Mutating a nanobody against a bacterial globin

The target is a globin, or possibly one domain of a larger protein, from the Terrabacteria group. Its binding site combines a largely hydrophobic patch formed by several helices with a neighboring arginine-rich loop.

Target sequence: MDPVGLVYKAIGSDEPFYRLVEHFYAGVEKDPILRPLYPEDLAPGKEHLALFLIQRTGGRQTYSEQRGHPRMRQRHMPFKIGRKERDAWIKNMDAALDAVPEFAPHAQTMREFFDSFATFMINQPE

Starting nanobody (VHH): QVQLVESGGGLVQAGGSLRLSCAASGSIDNFDIIGWYRQAPGKQRELVAAIHMFGLLGYADSVKGRFTLSRDNAKNTVYLQMNSLKPEDTAVYYCNVESSGDYWGQGTQVTVSS

Predicted complex (target, then binder):
Amino acid sequence: MDPVGLVYKAIGSDEPFYRLVEHFYAGVEKDPILRPLYPEDLAPGKEHLALFLIQRTGGRQTYSEQRGHPRMRQRHMPFKIGRKERDAWIKNMDAALDAVPEFAPHAQTMREFFDSFATFMINQPE
Amino acid sequence: QVQLVESGGGLVQAGGSLRLSCAASGSIDNFDIIGWYRQAPGKQRELVAAIHMFGLLGYADSVKGRFTLSRDNAKNTVYLQMNSLKPEDTAVYYCNVESSGDYWGQGTQVTVSS
């Protein structure tokens, strides 16, 4: 049973996911640990992450369709990212979850997912 | 299908700068990874800079602080700004886009003289 895969249906729409991502990247903009790890233009990353989360939580499959992959595919960063940066990433995402009320019933599920996600994507090269 | 064409290579003295461009024939907005690789004679190809689909940038330790990857989405172009060049940066530089497929450019030669 995949509790993350049920979150989209419970929330019911795309808009809270875009608000989550906006809050997250607003945090990145102000975070001296994370900001140097991101390009000047954050817009492509915001869109990609929002579509990924919508699909990962059981919403529409736009993320996979745009990339030409019928299955969900997640790529890790090809360079190691340190523990300090991983922790800053998680802190900013936790704050974003707190800022979007629709995620409150799903907070534990999403925090566990993001902890594993950050460890995979940021801290372990392939 | 996306075709990648690198340009901006050349001969430069140590301490100098070059900006490499990678022009894509179509949209690369839906990338998983965009990267710059280099291959010196007799060595394996190595990744020197990358941007992840969620926006994270990474650099090889040998180029950190000297090289900067950037994009111009409107022009479907990826850049590598190379500052404080050293003779050991001499290589053929390749642009790579992983998306629906794995696309490579032809490479551009960078030669750094002492």

All structures here are predictions, and each change in binding was calculated from those interfaces rather than measured. Residues are numbered sequentially along each chain, without an antibody numbering scheme.

At the start, the binder's CDR2 placed F54 among target H48, L49, F52, F117 and M121, with binder L56 and L57 against target L37 and Y38. CDR1 ran past target H48, Q66 and R67, while binder D32 and E98 paired with target arginines.

1. D32Y/L56V decreased predicted affinity relative to the starting design. In CDR1, D32 had formed salt bridges with target R67 and R73, while L56 in CDR2 had rested against target L37, Y38 and I122. Tyrosine removes the charge and valine shortens the hydrophobic reach, so either could have hurt. The mutant could not be placed reliably, and the starting design remained the current lead.

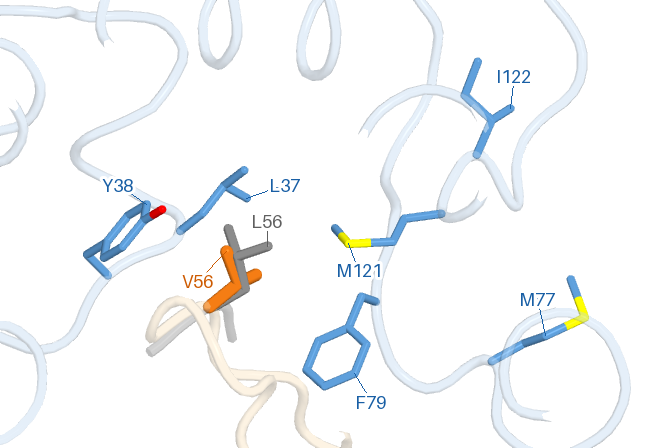
L56V beside target L37, Y38 and I122, with the old side chain in gray, the new one in orange and target residues in blue. Only one of the repeated predictions is pictured each time, with dashes for its possible hydrogen bonds; the discussion ignores those that don't recur across predictions.

2. F54W/L56F/L57E/S99L was strongly disfavored by the calculation. Binder F54, L56 and L57 had formed the hydrophobic face of CDR2, and S99 in CDR3 had made a backbone hydrogen bond to target H69. No dependable pose emerged to show new contacts. Larger rings may have crowded the site, and glutamate may have suited target L37, Y38 and P39 poorly, but the mutations cannot be judged separately.

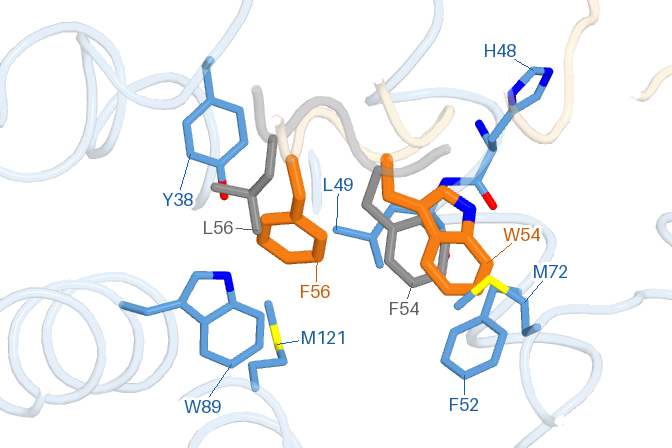
F54W/L56F with target Y38, H48, L49, F52 and M121.

3. With D29Y/Y59F, predicted affinity increased, and this design became the current lead. D29 in CDR1 had offered only a backbone hydrogen bond to target H48. Tyrosine kept it, lay against target P44 and E47, and hydrogen bonded to E47, replacing a negative charge near that glutamate with a donor. Binder position 59 only grazed target F79 with either ring. The contacts point toward Y29, although the mutations came together and binder D32 also gained a hydrogen bond to target H69.

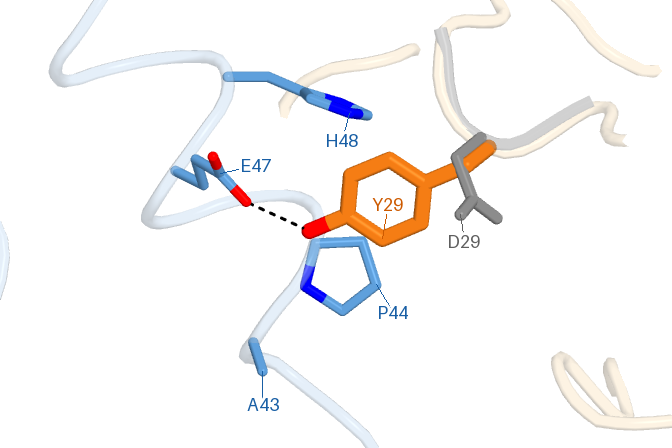
D29Y with target A43, P44, E47 and H48.

4. I33L was expected to give a stronger binder and was carried forward. This CDR1 side chain leaned on target R75 and P78 both before and after. Elsewhere, binder I51 lost touch with target P39, and binder M53 with target R67. Leucine's branching may fit the loop more comfortably, but the contacts do not explain the gain.

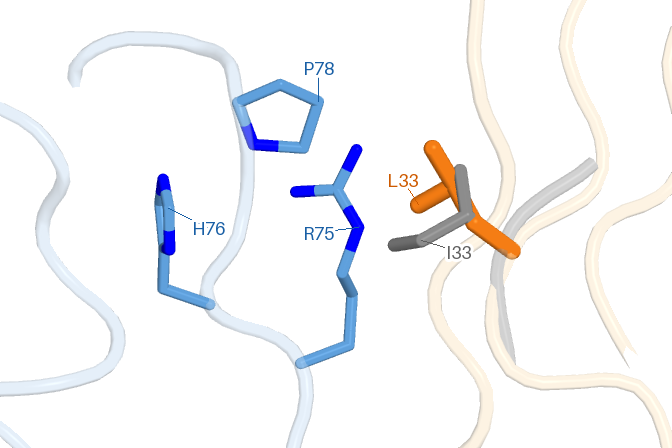
I33L with target R75, H76 and P78.

5. D32T made the nanobody far less likely to bind, by the model. In the current lead, D32 had a salt bridge to target R67 and a hydrogen bond to target H69. Threonine still touched R67 but made neither interaction, and neighboring binder F31 lost its backbone hydrogen bond to R67. At this stage the aspartate appeared to anchor that stretch of CDR1.

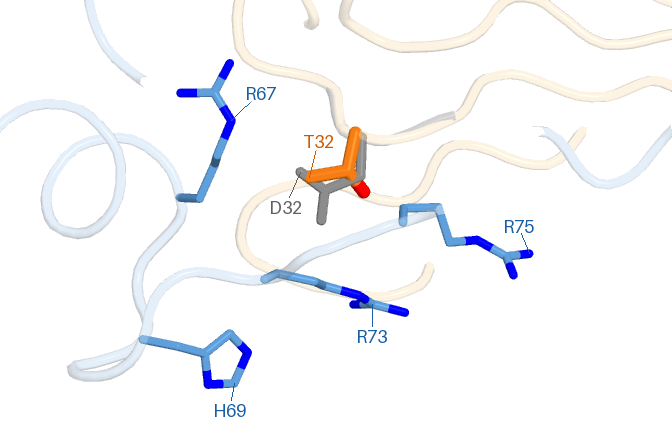
D32T with target R67, H69, R73 and R75.

6. For D32N/F59Q, predicted affinity decreased sharply. Asparagine resembles aspartate in shape but cannot make its salt bridge to target R67, while glutamine replaced a binder ring that only brushed target F79. The lost charge is a plausible cause in this background, as with D32T. However, the complex was too uncertain to inspect, and F59Q may have contributed.

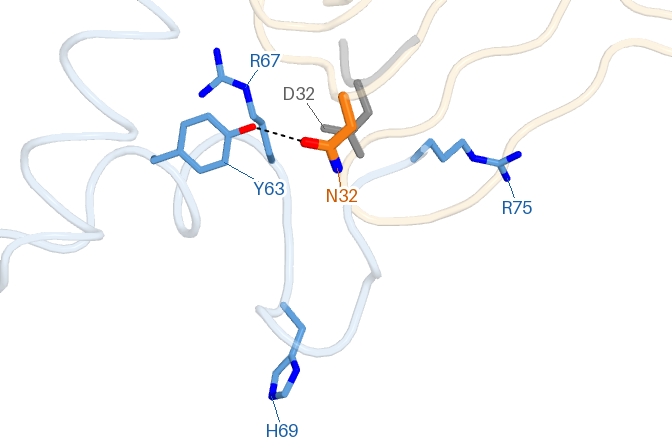
D32N with target Y63, R67, H69 and R75.

7. N30F/F31Y/E98D/S100L was expected to be a much weaker binder. Where N30 had touched target Q66, phenylalanine spread across target H48, L51, Q66 and R67. Binder L100 reached target G68 and H69, and D98 preserved the salt bridge to target R75. Binder Y31 stayed against target H48 but lacked the backbone hydrogen bond to R67. That loss may have mattered, and the added hydrophobic contact did not rescue the combination.

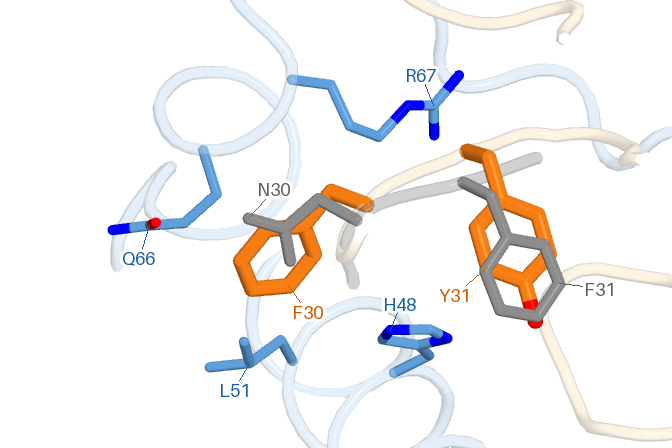
N30F/F31Y with target H48, L51, Q66 and R67.

8. The calculation favored M53P, which joined the current lead. Methionine at this CDR2 position had reached target Y63, Q74 and R75. Proline gave up those contacts but retained the backbone hydrogen bond to target H48. Meanwhile binder Y29, N30 and A50 gained contact with target H48, R67 and P78, respectively. Because proline restricts the backbone, it may have held CDR2 in a shape that let the surrounding residues settle closer.

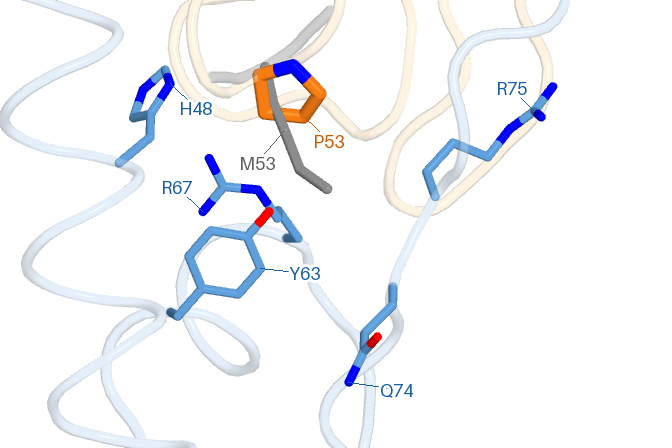
M53P with target H48, Y63, R67, Q74 and R75.

9. D32N/H52N/F59Y/E98D increased predicted affinity and became the current lead. Binder D32, by now without its salt bridge to target R67, had been hydrogen bonded to target H69, and asparagine bonded to target Q74 instead. That may be why neutralizing it was tolerated here, unlike in designs 5 and 6. Binder N52 stayed against target M77 but gave up histidine's contacts with target M121 and the R75 backbone. The restored Y59 remained peripheral. In CDR3, E98 had paired with target R75, whereas the shorter D98 paired with target R71, lay against Q74 and R75, and hydrogen bonded to the R75 backbone. Binder framework residue Y37 also bonded to R75, and binder L33 shifted from target P78 to H76 and M77. The contacts along this loop were reorganized together, so no single mutation gets the credit.

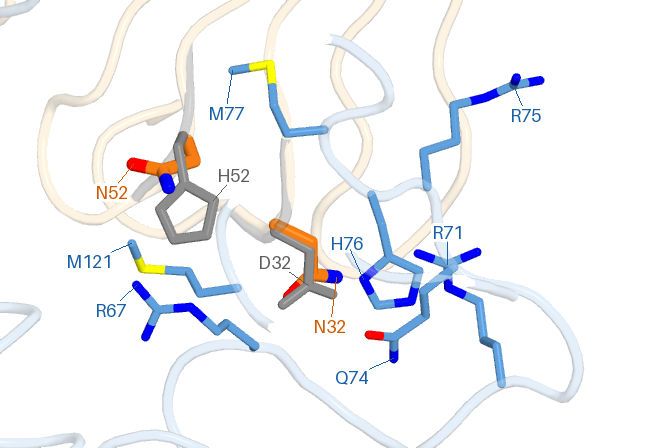
D32N/H52N with target R67, R71, Q74, R75, M77 and M121.

10. G55I brought a large decrease in predicted affinity. This CDR2 glycine had sat just within reach of target L37, Y38, P39 and G45. The isoleucine variant had no trustworthy pose, but a bulky, branched side chain probably lacked room there or distorted the turn next to binder F54.

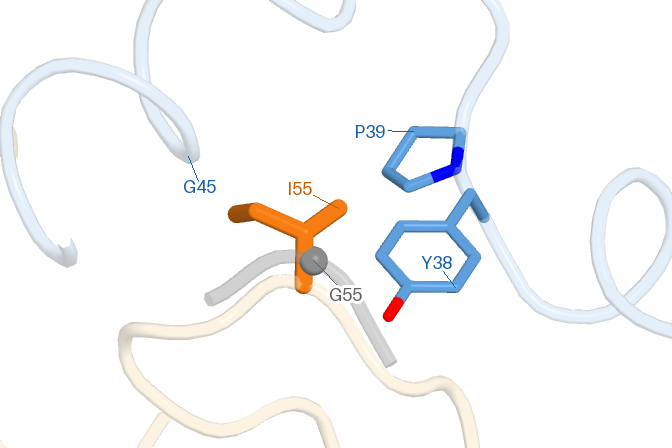
G55I with target Y38, P39 and G45.

11. By the model, P53N/L57I was much less likely to bind. Binder N53 kept the backbone hydrogen bond to target H48 and added a bond to target Y63, but lost proline's close fit against H48. Binder I57 reproduced leucine's contacts with target L37, Y38 and P39. Farther away, binder L33 slid from target H76 and M77 back to P78, and binder Y37 lost its bond to target R75. The cost may therefore have come from a shift across the wider interface.

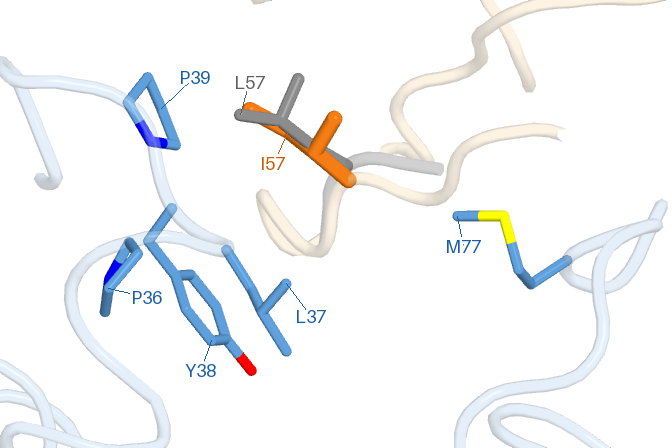
L57I with target P36, L37, Y38 and P39.

12. N32A/P53A/F54I/D98G was heavily disfavored by the calculation. It removed the amide bonded to target Q74, the proline against target H48, the ring among target L49, F52, Y63 and F117, and the carboxylate paired with target R71. Any of these losses could have mattered, and the predicted complex was too uncertain to tell them apart.

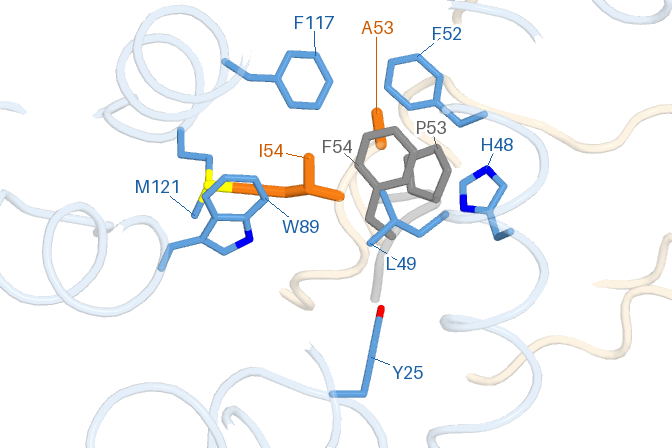
P53A/F54I with target Y25, H48, L49, F52 and F117.

13. G55P was expected to make a weaker binder. Proline pressed against target Y25, Y38, P39, L42 and G45, where glycine had made only glancing contact. Taken with G55I, this suggests that the position benefits from glycine's small size or backbone freedom more than from extra contact.

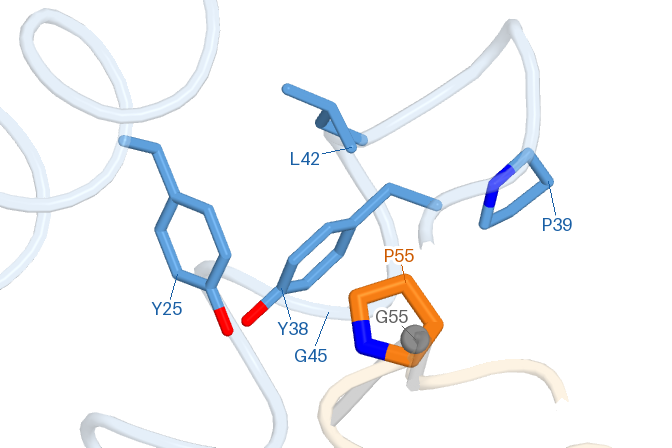
G55P with target Y25, Y38, P39, L42 and G45.

14. Predicted affinity decreased with P53D/D98E. Binder D53 kept the contacts with target H48 and added a hydrogen bond to target Y63 and salt bridges to R67 and R75. Binder E98 still paired with target R71 but lost aspartate's contacts with Q74 and R75, and binder L33 pulled away from target R75 and H76. The new charge pairs apparently could not offset a looser fit along the loop, the loss of proline, or both.

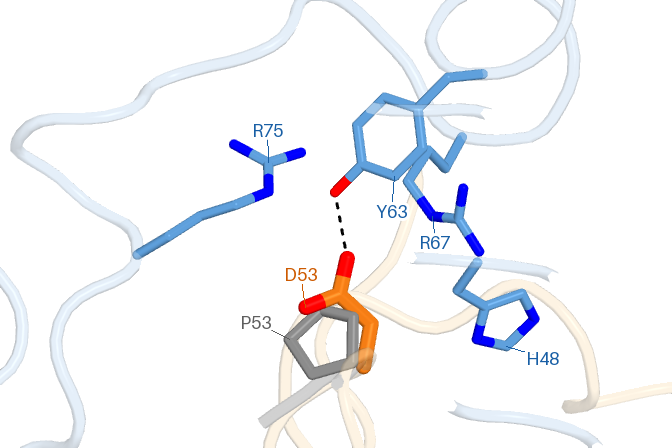
P53D with target H48, Y63, R67 and R75.

15. The calculation disfavored Y59M. Both side chains only skimmed target F79, so the direct contact explains little. However, binder L33 lost target H76 and M77, and binder D98 lost its hydrogen bond to the target R75 backbone. An aromatic ring here may support the interface indirectly, which would also fit the presence of tyrosine or phenylalanine in every lead.

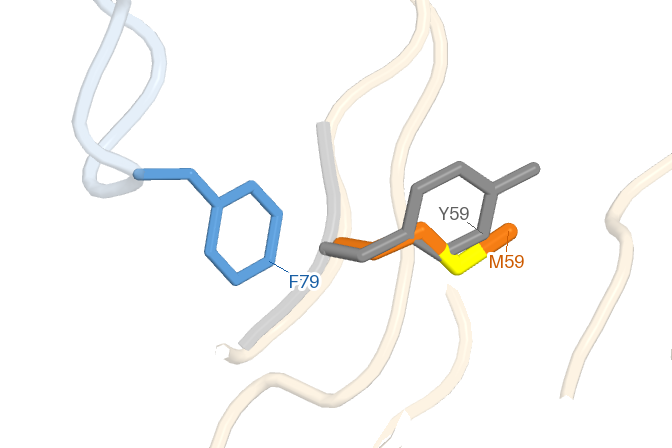
Y59M with target F79.

16. Y29F was expected to be a far weaker binder. Tyrosine had lain against target P44, E47 and H48 and hydrogen bonded to E47, whereas phenylalanine held no consistent contact with the target. The rest of CDR1 shifted too, with binder N30 leaving target Q66 and R67 for H48. Since only a hydroxyl was removed, its bond to E47 probably kept the ring in place.

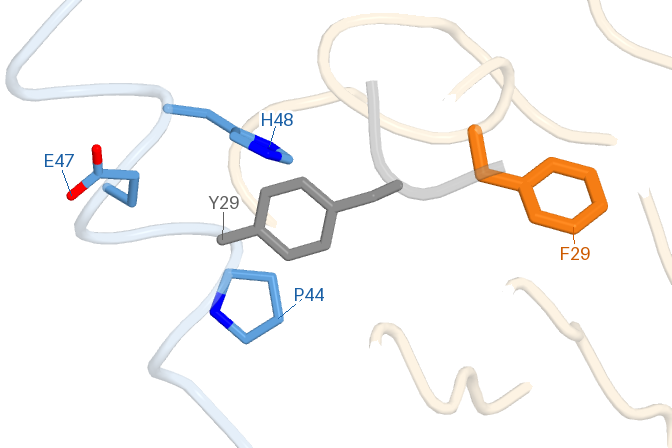
Y29F with target P44, E47 and H48.

The best overall was design 9, which differed from the start by D29Y/D32N/I33L/H52N/M53P/E98D. Its predicted binding was far stronger than that of the starting nanobody, and its interface was modelled with confidence.

Final sequence: QVQLVESGGGLVQAGGSLRLSCAASGSIYNFNLIGWYRQAPGKQRELVAAINPFGLLGYADSVKGRFTLSRDNAKNTVYLQMNSLKPEDTAVYYCNVDSSGDYWGQGTQVTVSS

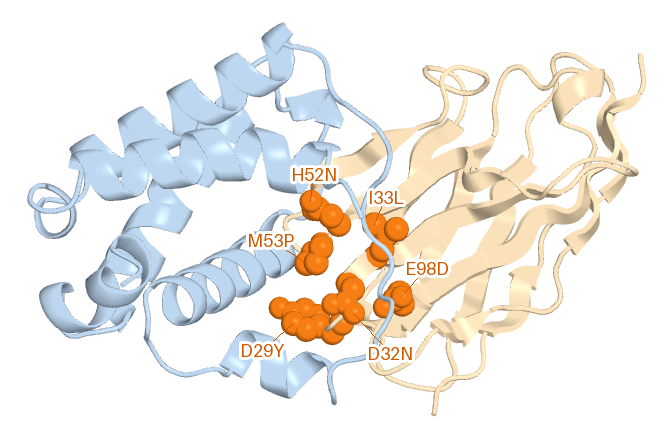
The whole final complex, with the target in pale blue, the binder in pale orange and side chains that differ from the start as orange spheres.

Against this globin's helices, the predictions favor a hydrophobic CDR2: F54 among target H48, L49, F52, Y63 and F117, with L56 and L57 against target L37 and Y38. Those binder residues were only ever changed in combinations, so their individual requirements are less certain. Beside them, the model prefers proline at 53, glycine at 55 and an aromatic ring at 59. In CDR1 it favors tyrosine at 29, with its hydroxyl directed at target E47.

Along the target's arginine-rich loop, the predictions favor leucine at binder position 33 and, as a set, N32, N52 and a short acidic side chain at 98 that pairs with target R71. Binder Y37, N96, D102 and W104 then surround target R75. The calculations argue against replacing binder G55, removing the Y29 hydroxyl, or neutralizing D32 while it still pairs with target R67. They also discourage adding bulk or salt bridges at the expense of existing backbone hydrogen bonds and a close fit to the loop.